# Side-chain swaps in an antibody against a Bacteroides Lacal_2735 family protein

The target, a Lacal_2735 family protein from Bacteroides: MKKITEMYKELLKKRLERKKQELSAVEESINMGGVAAVEKKKYIELKAVINELESIIDMAETMFEKDE

The starting antibody Fv: VH: QVQLVQSGAEVKKPGSSVKVSCKASGGTSRNYIVGWVRQAPGQGLEWVGSVHMLFGKANYARKFQGRVTITADKSSNIAYMELTSLRFEDTAVYYCARRSNYFGFFSSGGSYYGMGVWGQGTTVTVSS VL: QSALTQPPSASGSPGQSVTISCTGTYNGGVVLTDVSWYQQHAGKVPKLMIFEVSKRPSGVPDRFSGSKSGNTASLTVSGLQAEDEADYYCSSYSYSKDIAVFGGGTKLTVL

In silico complex, binder last:
């Protein structure tokens, strides 16, 4: 039986991976030299989302260890 | 006042392996990356690889793929870099450095996106 | 085999400004958005001077500034002082892939 806390952590990690893939695509577009303001804004937003997801996962691992 | 303290100098023979440790202290979060950077005598900085201390995921420079293993011991906040099949060219000072995420309400990580905290360096000498 | 190209040396007299360039060898690597600059005095560990192209960590004097145009990042040291004599390295970082590269380094001499 898979614990609900493990399921939530896995969902967060999958979302993190998807956001890193999105950021990778934006990084590649920027590196080809075609930089619109929209792409730079998207880069900043994705970095912020990734940072927050990593922080949430860090906190969840601490909290869920206590509950086990 | 995060600090990184590395293991002591090593003298190794060609063909052998070395494992350097990097202990982080003074922080409250594992949400950061430890990068490994080496510098051969009289030469520049060269990135070897990194490990995310929270997730344990490592990434390596292509040059070192197959010879390097970088790991994290989450319980002790120690990162390790092991380099195998040592050559004379591997003689260098090996640094660990911490790359941290932005502080936020739910964040307990560091303060910069660059490598802002460096260990003291570990001299590895490959000699016969 | 550096992916980032820096001039091997630069020099200036006290009070002058010096600019050190950093150009991507692999056309448009991640250099353009997450460039950092490191100062290393002889026998010392590197010190972060600039991150995210142009931001300074606390404690770094504002006479150190960073910029980027196209696929070239620049570190400018104004009001040059004797203590600025050091090796300077640019670095690029991919936040999505957690990989980094360093430039070959520039030895800055204060005349």
């Amino acid at each position: 039986m898979k614990k609900i806390t493990e399921m939530y952590k896995e969902l967060l990690k999958k979302r993190l991976e998807r956001k890193k893939q999105e950021l990778s695509a934006v990084e590649e577009s920027i590196n080809m030299g075609g930089v619109a303001a929209v792409e730079k804004k998207k880069y900043i937003e994705l970095k912020a989302v990734i940072n927050e997801l990593e922080s949430i996962i860090d906190m969840a691992e601490t909290m869920f260890e206590k509950d086990e | 006042q995060v600090q990184l303290v590395q293991s002591g100098a090593e003298v190794k023979k060609p063909g052998s392996s070395v494992k350097v440790s990097c202990k982080a202290s003074g922080g409250t979060s594992r949400n950061y990356i430890v990068g490994w950077v080496r510098q051969a005598p009289g030469q520049g900085l060269e990135w070897v690889g990194s490990v995310h201390m929270l997730f344990g995921k490592a990434n390596y420079a292509r040059k070192f793929q197959g010879r390097v293993t970088i790991t994290a011991d989450k319980s002790s906040n120690i990162a390790y870099m092991e380099l195998t099949s040592l050559r004379f060219e591997d003689t260098a000072v090996y640094y660990c450095a911490r790359r941290s995420n932005y502080f936020g309400f739910f964040s307990s990580g560091g303060s910069y996106y660059g490598m802002g905290v460096w260990g003291q360096g570990t001299t590895v000498t490959v000699s016969s | 085999q550096s992916a980032l190209t820096q001039p091997p040396s630069a020099s200036g007299s006290p009070g002058q400004s010096v600019t050190i360039s950093c150009t991507g060898t692999y056309n448009g690597g991640v250099v353009l958005t997450d460039v950092s600059w490191y100062q290393q005095h002889a026998g010392k560990v590197p010190k972060l001077m600039i991150f995210e192209v142009s931001k300074r960590p606390s404690g770094v004097p504002d006479r150190f500034s960073g910029s980027k145009s196209g696929n070239t990042a620049s570190l400018t040291v104004s009001g040059l002082q004797a203590e600025d004599e050091a090796d300077y390295y640019c670095s690029s970082y991919s936040y999505s892939k957690d990989i980094a590269v360093f430039g070959g380094g520039t030895k800055l001499t204060v005349l």

The site is helical and rich in charge. The heavy chain (HC) covers an acidic stretch around target Glu54 and Asp58, while the light chain (LC) meets target Lys20, Leu23, Glu27 and Lys47. Antibody residues carry HC or LC and are numbered sequentially along each chain; unprefixed residues belong to the target.

All structures are predicted, and each swap's effect is inferred from the computed interface rather than measured. Each variant is made from, and compared with, the current lead, initially the starting antibody.

## HC H52R/LC D34V

This pair is expected to hurt, and no reliable pose emerges. LC Asp34 hydrogen-bonds to Tyr43 and forms a salt bridge with Lys47, neither of which valine can do. HC His52 only grazes Glu54, although a longer arginine there may share the blame.

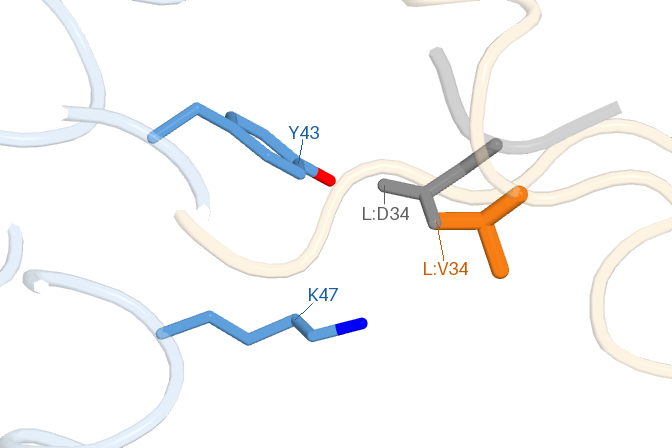
LC D34V beside Tyr43 and Lys47, with the old side chain gray, the new one orange and target residues blue. Dashes in these pictures mark polar contacts in a single prediction; some don't hold up in repeat predictions, and the text doesn't count them.

## LC S94G/D98N

These CDR-L3 swaps are expected to hurt badly. LC Ser94 hydrogen-bonds to Glu27, and LC Asp98 pairs with Lys20. The variant cannot be placed confidently, plausibly because glycine removes the hydroxyl and asparagine the charge that anchor this loop.

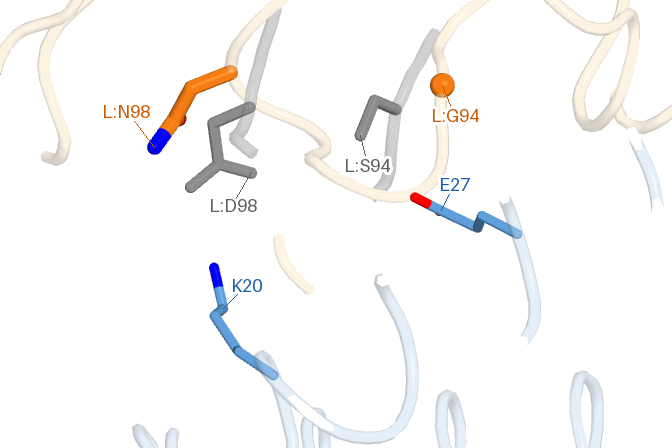
LC S94G/D98N overlaid on the earlier pose, with Lys20 and Glu27.

## HC G104N/LC E52Q

Together, the swaps are expected to hurt. Glutamine keeps the size of LC Glu52 but lacks the charge for its salt bridge with Lys47. HC Gly104 lies at the edge of target Glu52, where asparagine might restrict the loop. Without a dependable pose, both explanations remain open.

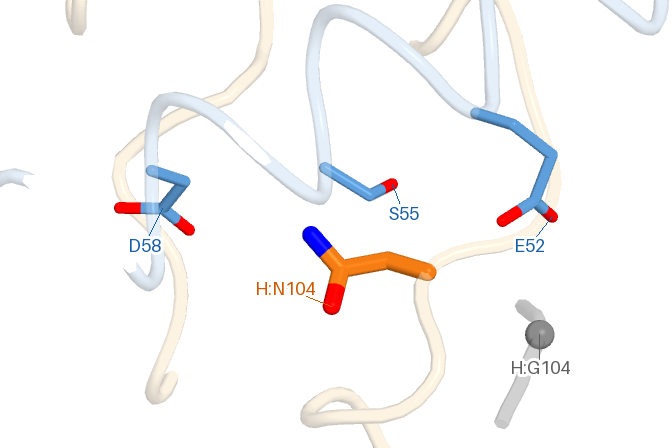
HC G104N overlaid on the earlier pose, near target Glu52, Ser55 and Asp58.

## HC F55L/LC Y95L

Trading both rings for leucine is expected to help, and this variant becomes the current lead. HC Phe55 rests against Leu16, Glu54 and Ile57; its replacement keeps Ile57 and reaches Lys13. LC Leu95 retains the tyrosine's packing against Leu23 and Lys47 and its backbone hydrogen bond to Glu27, giving up Ile50 but adding a backbone bond to Lys20.

Elsewhere, HC Tyr102 settles against Ser55, and LC Asp34 loses its salt bridge. Smaller hydrophobic groups may seat better on these helices, though neither swap can be credited alone.

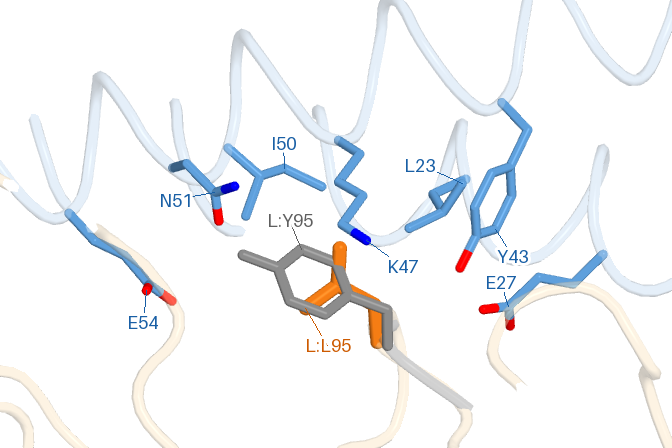
LC Y95L among target residues including Leu23, Glu27, Lys47 and Ile50.

## HC Y102E/LC S94D

Adding these acids is expected to hurt severely, leaving the pose unresolved. HC Tyr102 lies against Asn51 and Ser55 and hydrogen-bonds to target Glu52, while LC Ser94 bonds to Glu27. Each swap would put a negative charge beside a glutamate, probably turning attraction into repulsion.

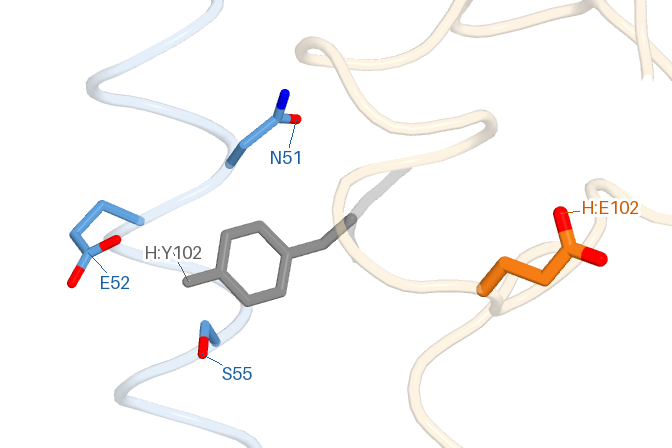
HC Y102E overlaid on the earlier pose, with target Asn51, Glu52 and Ser55.

## HC S29A/R30L

This CDR-H1 pair is expected to hurt. HC Ser29 hydrogen-bonds to Asp58, and HC Arg30 brushes Asp58 and Glu65. Neither replacement holds a contact, suggesting that this acidic patch prefers polar or positive partners.

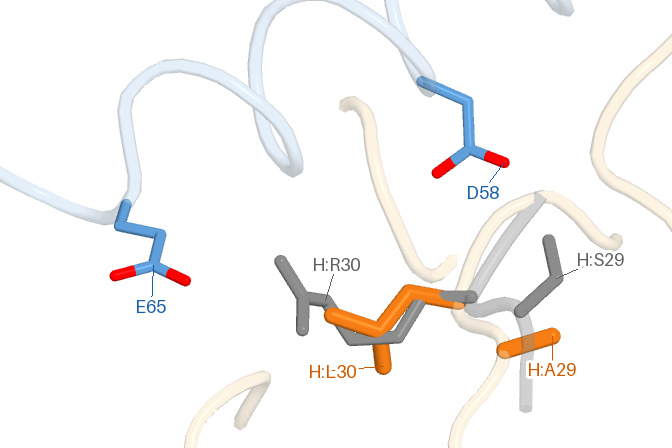
HC S29A/R30L beside Asp58 and Glu65.

## LC G28S/E52Y

The combination is expected to hurt. LC residue 28 skims Asn31 as either glycine or serine. The clearer change is at Lys47, where packing by LC Tyr52 replaces the glutamate's salt bridge, apparently a poor exchange.

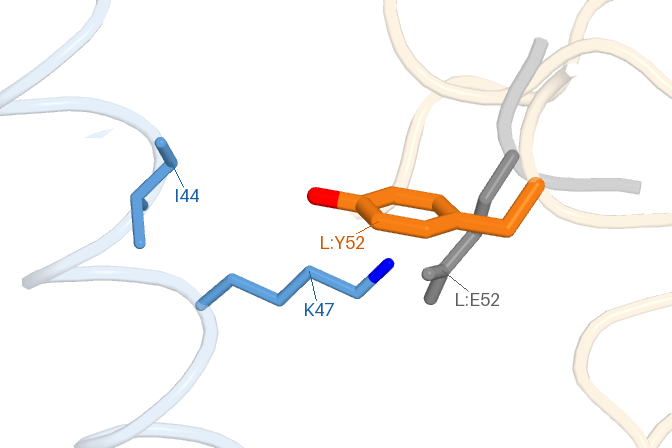
LC E52Y with Ile44 and Lys47.

## LC G29N/L95R

These swaps are expected to hurt greatly, and the variant finds no convincing pose. LC Gly29 has only marginal contact with Asn31, whereas LC Leu95 nestles against Leu23 and Lys47. Arginine there would bring positive charge close to Lys20 and Lys47, the likelier source of trouble.

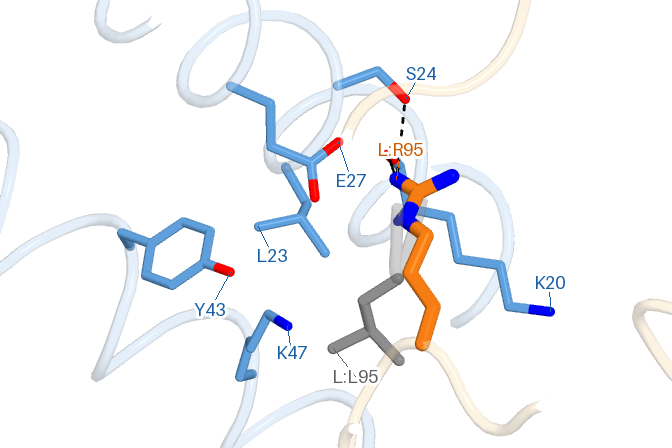
LC L95R among target residues including Lys20, Leu23, Glu27 and Lys47.

## HC N101S/LC S96T

This pair is expected to hurt considerably. HC Asn101 makes a backbone hydrogen bond with Asn51; LC Ser96 fits against Leu23 and Ser24 and bonds to Glu27. Threonine's extra methyl might crowd that spot, but the new pose is uncertain, and the contacts do not explain so large an effect.

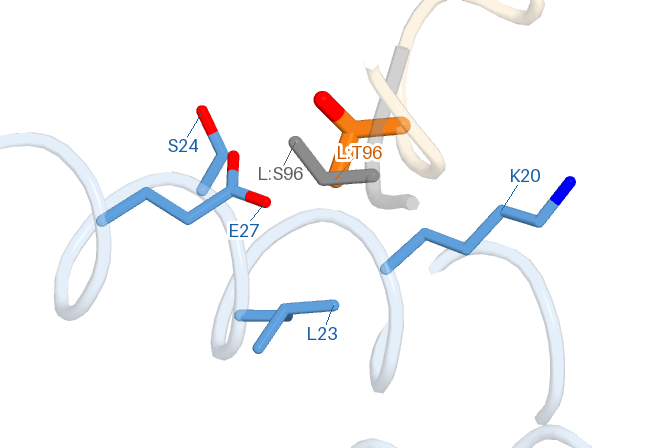
LC S96T with Lys20, Leu23, Ser24 and Glu27.

## HC V34I/LC S96G

These swaps are expected to help, and both pass into the current lead. HC residue 34 has no lasting target contact before or after. LC Gly96 sheds the serine's packing but holds Glu27 through a backbone hydrogen bond. LC Lys97 now leans on Ser24 instead of hydrogen-bonding to it, and HC Tyr102 leaves Ser55.

The contacts alone do not explain the gain. Glycine may relax CDR-L3, or isoleucine may improve packing within the antibody.

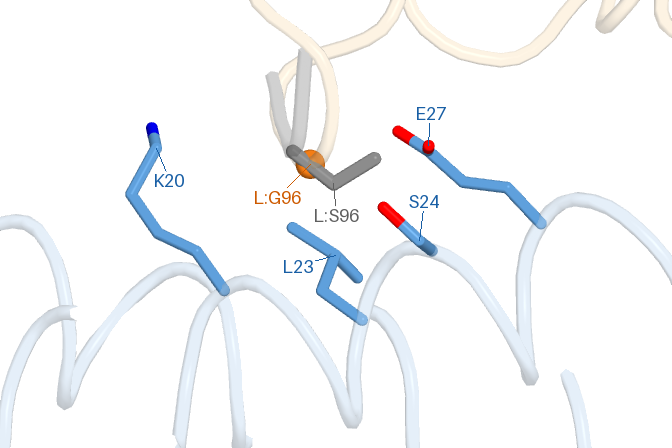
LC S96G with Lys20, Leu23, Ser24 and Glu27.

## HC I33R/G109S

Together, the swaps are expected to help, making this variant the current lead. HC Ile33 has no stable target partner, but arginine forms a salt bridge with Glu54, which may outweigh its closeness to the like-charged Lys20. HC residue 109 stays unengaged, though an indirect contribution is possible.

Meanwhile, LC Leu95 gains packing against Ile50 and loses its backbone bond to Lys20, and LC Lys97 stops leaning on Ser24.

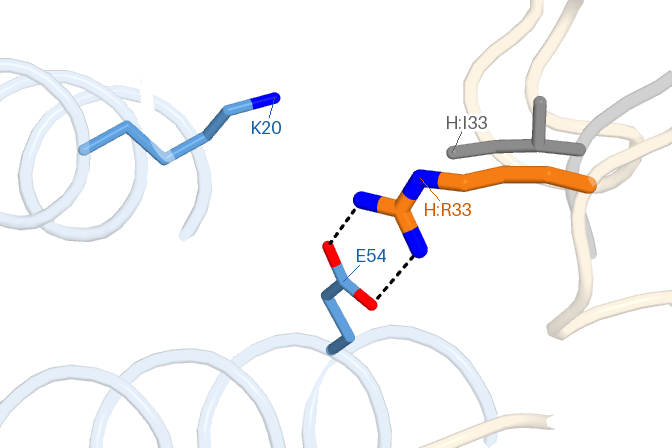
HC I33R with Lys20 and Glu54.

## LC L95Y/G96D

This combination is expected to hurt sharply and yields no trustworthy pose. In the current lead, both positions make backbone bonds with Glu27, and LC Leu95 contacts Leu23, Lys47 and Ile50. Since the starting antibody accommodates tyrosine, suspicion falls mainly on aspartate, which would add bulk and like charge beside Glu27.

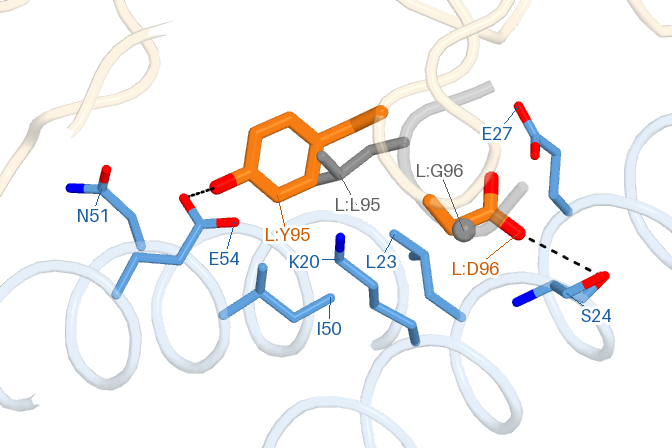
LC L95Y/G96D among target residues including Leu23, Ser24, Glu27 and Ile50.

## HC G104Y/F105Y

Two tyrosines in CDR-H3 are expected to make little difference. HC Gly104 grazes target Asn51 and Glu52, and HC Phe105 makes a backbone bond with the latter. Neither tyrosine engages the target steadily, and HC Tyr102 loses a backbone bond to Asn51, so these contacts seem dispensable. The current lead stays.

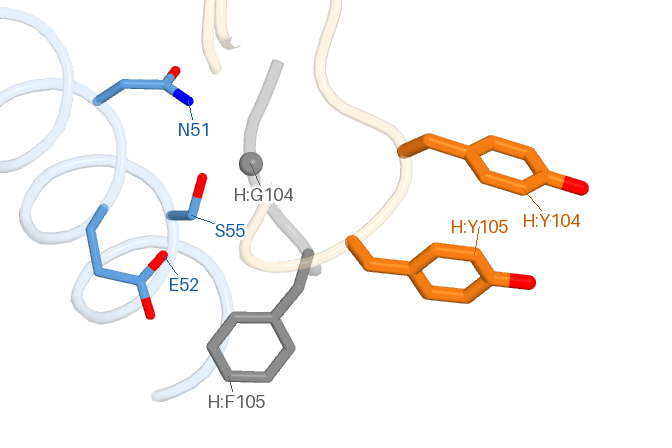
HC G104Y/F105Y near target Asn51, Glu52 and Ser55.

## LC D34V/K97R

These swaps are expected to hurt badly. In the current lead, LC Asp34 again pairs with Lys47, and LC Lys97 pairs with Glu28. Both salt bridges disappear: valine merely brushes Tyr43, and arginine, despite keeping the charge, only skims Ser24 and Glu27. The pose shifts, and HC Tyr102 loses its backbone bond to Asn51. Both variants containing LC D34V fare poorly, which implicates that swap without isolating it.

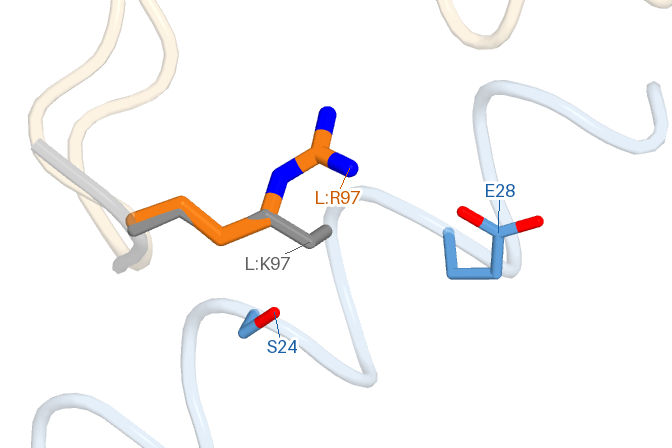
LC K97R beside Ser24 and Glu28.

## HC F105Y/S107L

This pair is expected to be roughly neutral and is not carried forward. HC Phe105's backbone bond to target Glu52 goes, as do HC Ser107's faint contact with Ser55 and HC Tyr102's backbone bond to Asn51. Neither new residue finds a steady partner, again suggesting a tolerant stretch of CDR-H3.

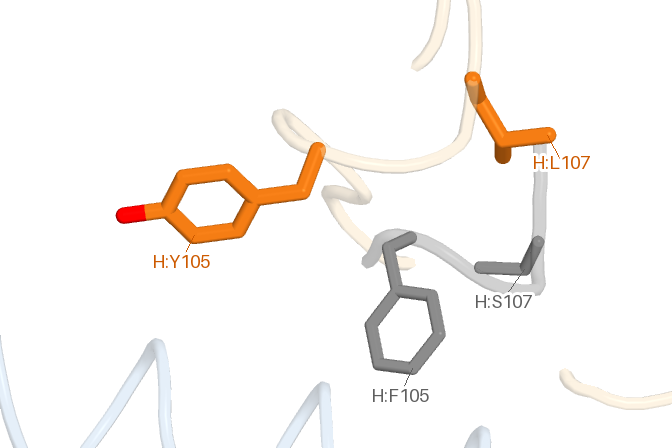
HC F105Y/S107L, with the earlier antibody overlaid on the new pose.

## What the target asks of a binder

The best design carries HC I33R/V34I/F55L/G109S and LC Y95L/S96G. Its interface is modelled with confidence and is predicted to be far better than the starting one.

Its sequence: VH: QVQLVQSGAEVKKPGSSVKVSCKASGGTSRNYRIGWVRQAPGQGLEWVGSVHMLLGKANYARKFQGRVTITADKSSNIAYMELTSLRFEDTAVYYCARRSNYFGFFSSSGSYYGMGVWGQGTTVTVSS VL: QSALTQPPSASGSPGQSVTISCTGTYNGGVVLTDVSWYQQHAGKVPKLMIFEVSKRPSGVPDRFSGSKSGNTASLTVSGLQAEDEADYYCSSYSLGKDIAVFGGGTKLTVL

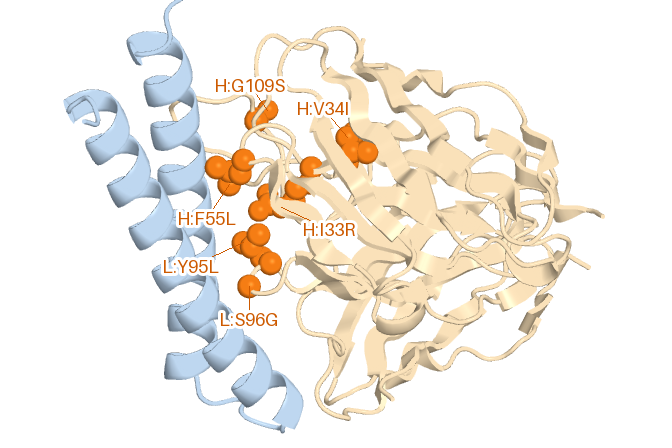
The final complex, with the target pale blue, the antibody pale orange and side chains that differ from the start as orange spheres.

The predictions favor matching the site's charges: acids at LC 34 and LC 52 for Lys47 and at LC 98 for Lys20, lysine at LC 97 for Glu28, and arginine at HC 33 for Glu54. Small hydrogen-bond donors suit LC 94 and HC 29, facing Glu27 and Asp58. Leucine is favored at HC 55 and LC 95, against Ile57 and the Leu23 and Ile50 patch respectively, with glycine at LC 96. Because the swaps come in pairs, these individual preferences remain inferences.

The predictions disfavor removing those salt bridges, placing acids beside target Glu27 or Glu52, putting positive charge at LC 95, or enlarging LC 96 beyond serine. Extra bulk at HC 104, HC 105 and HC 107 appears tolerated but brings no expected gain.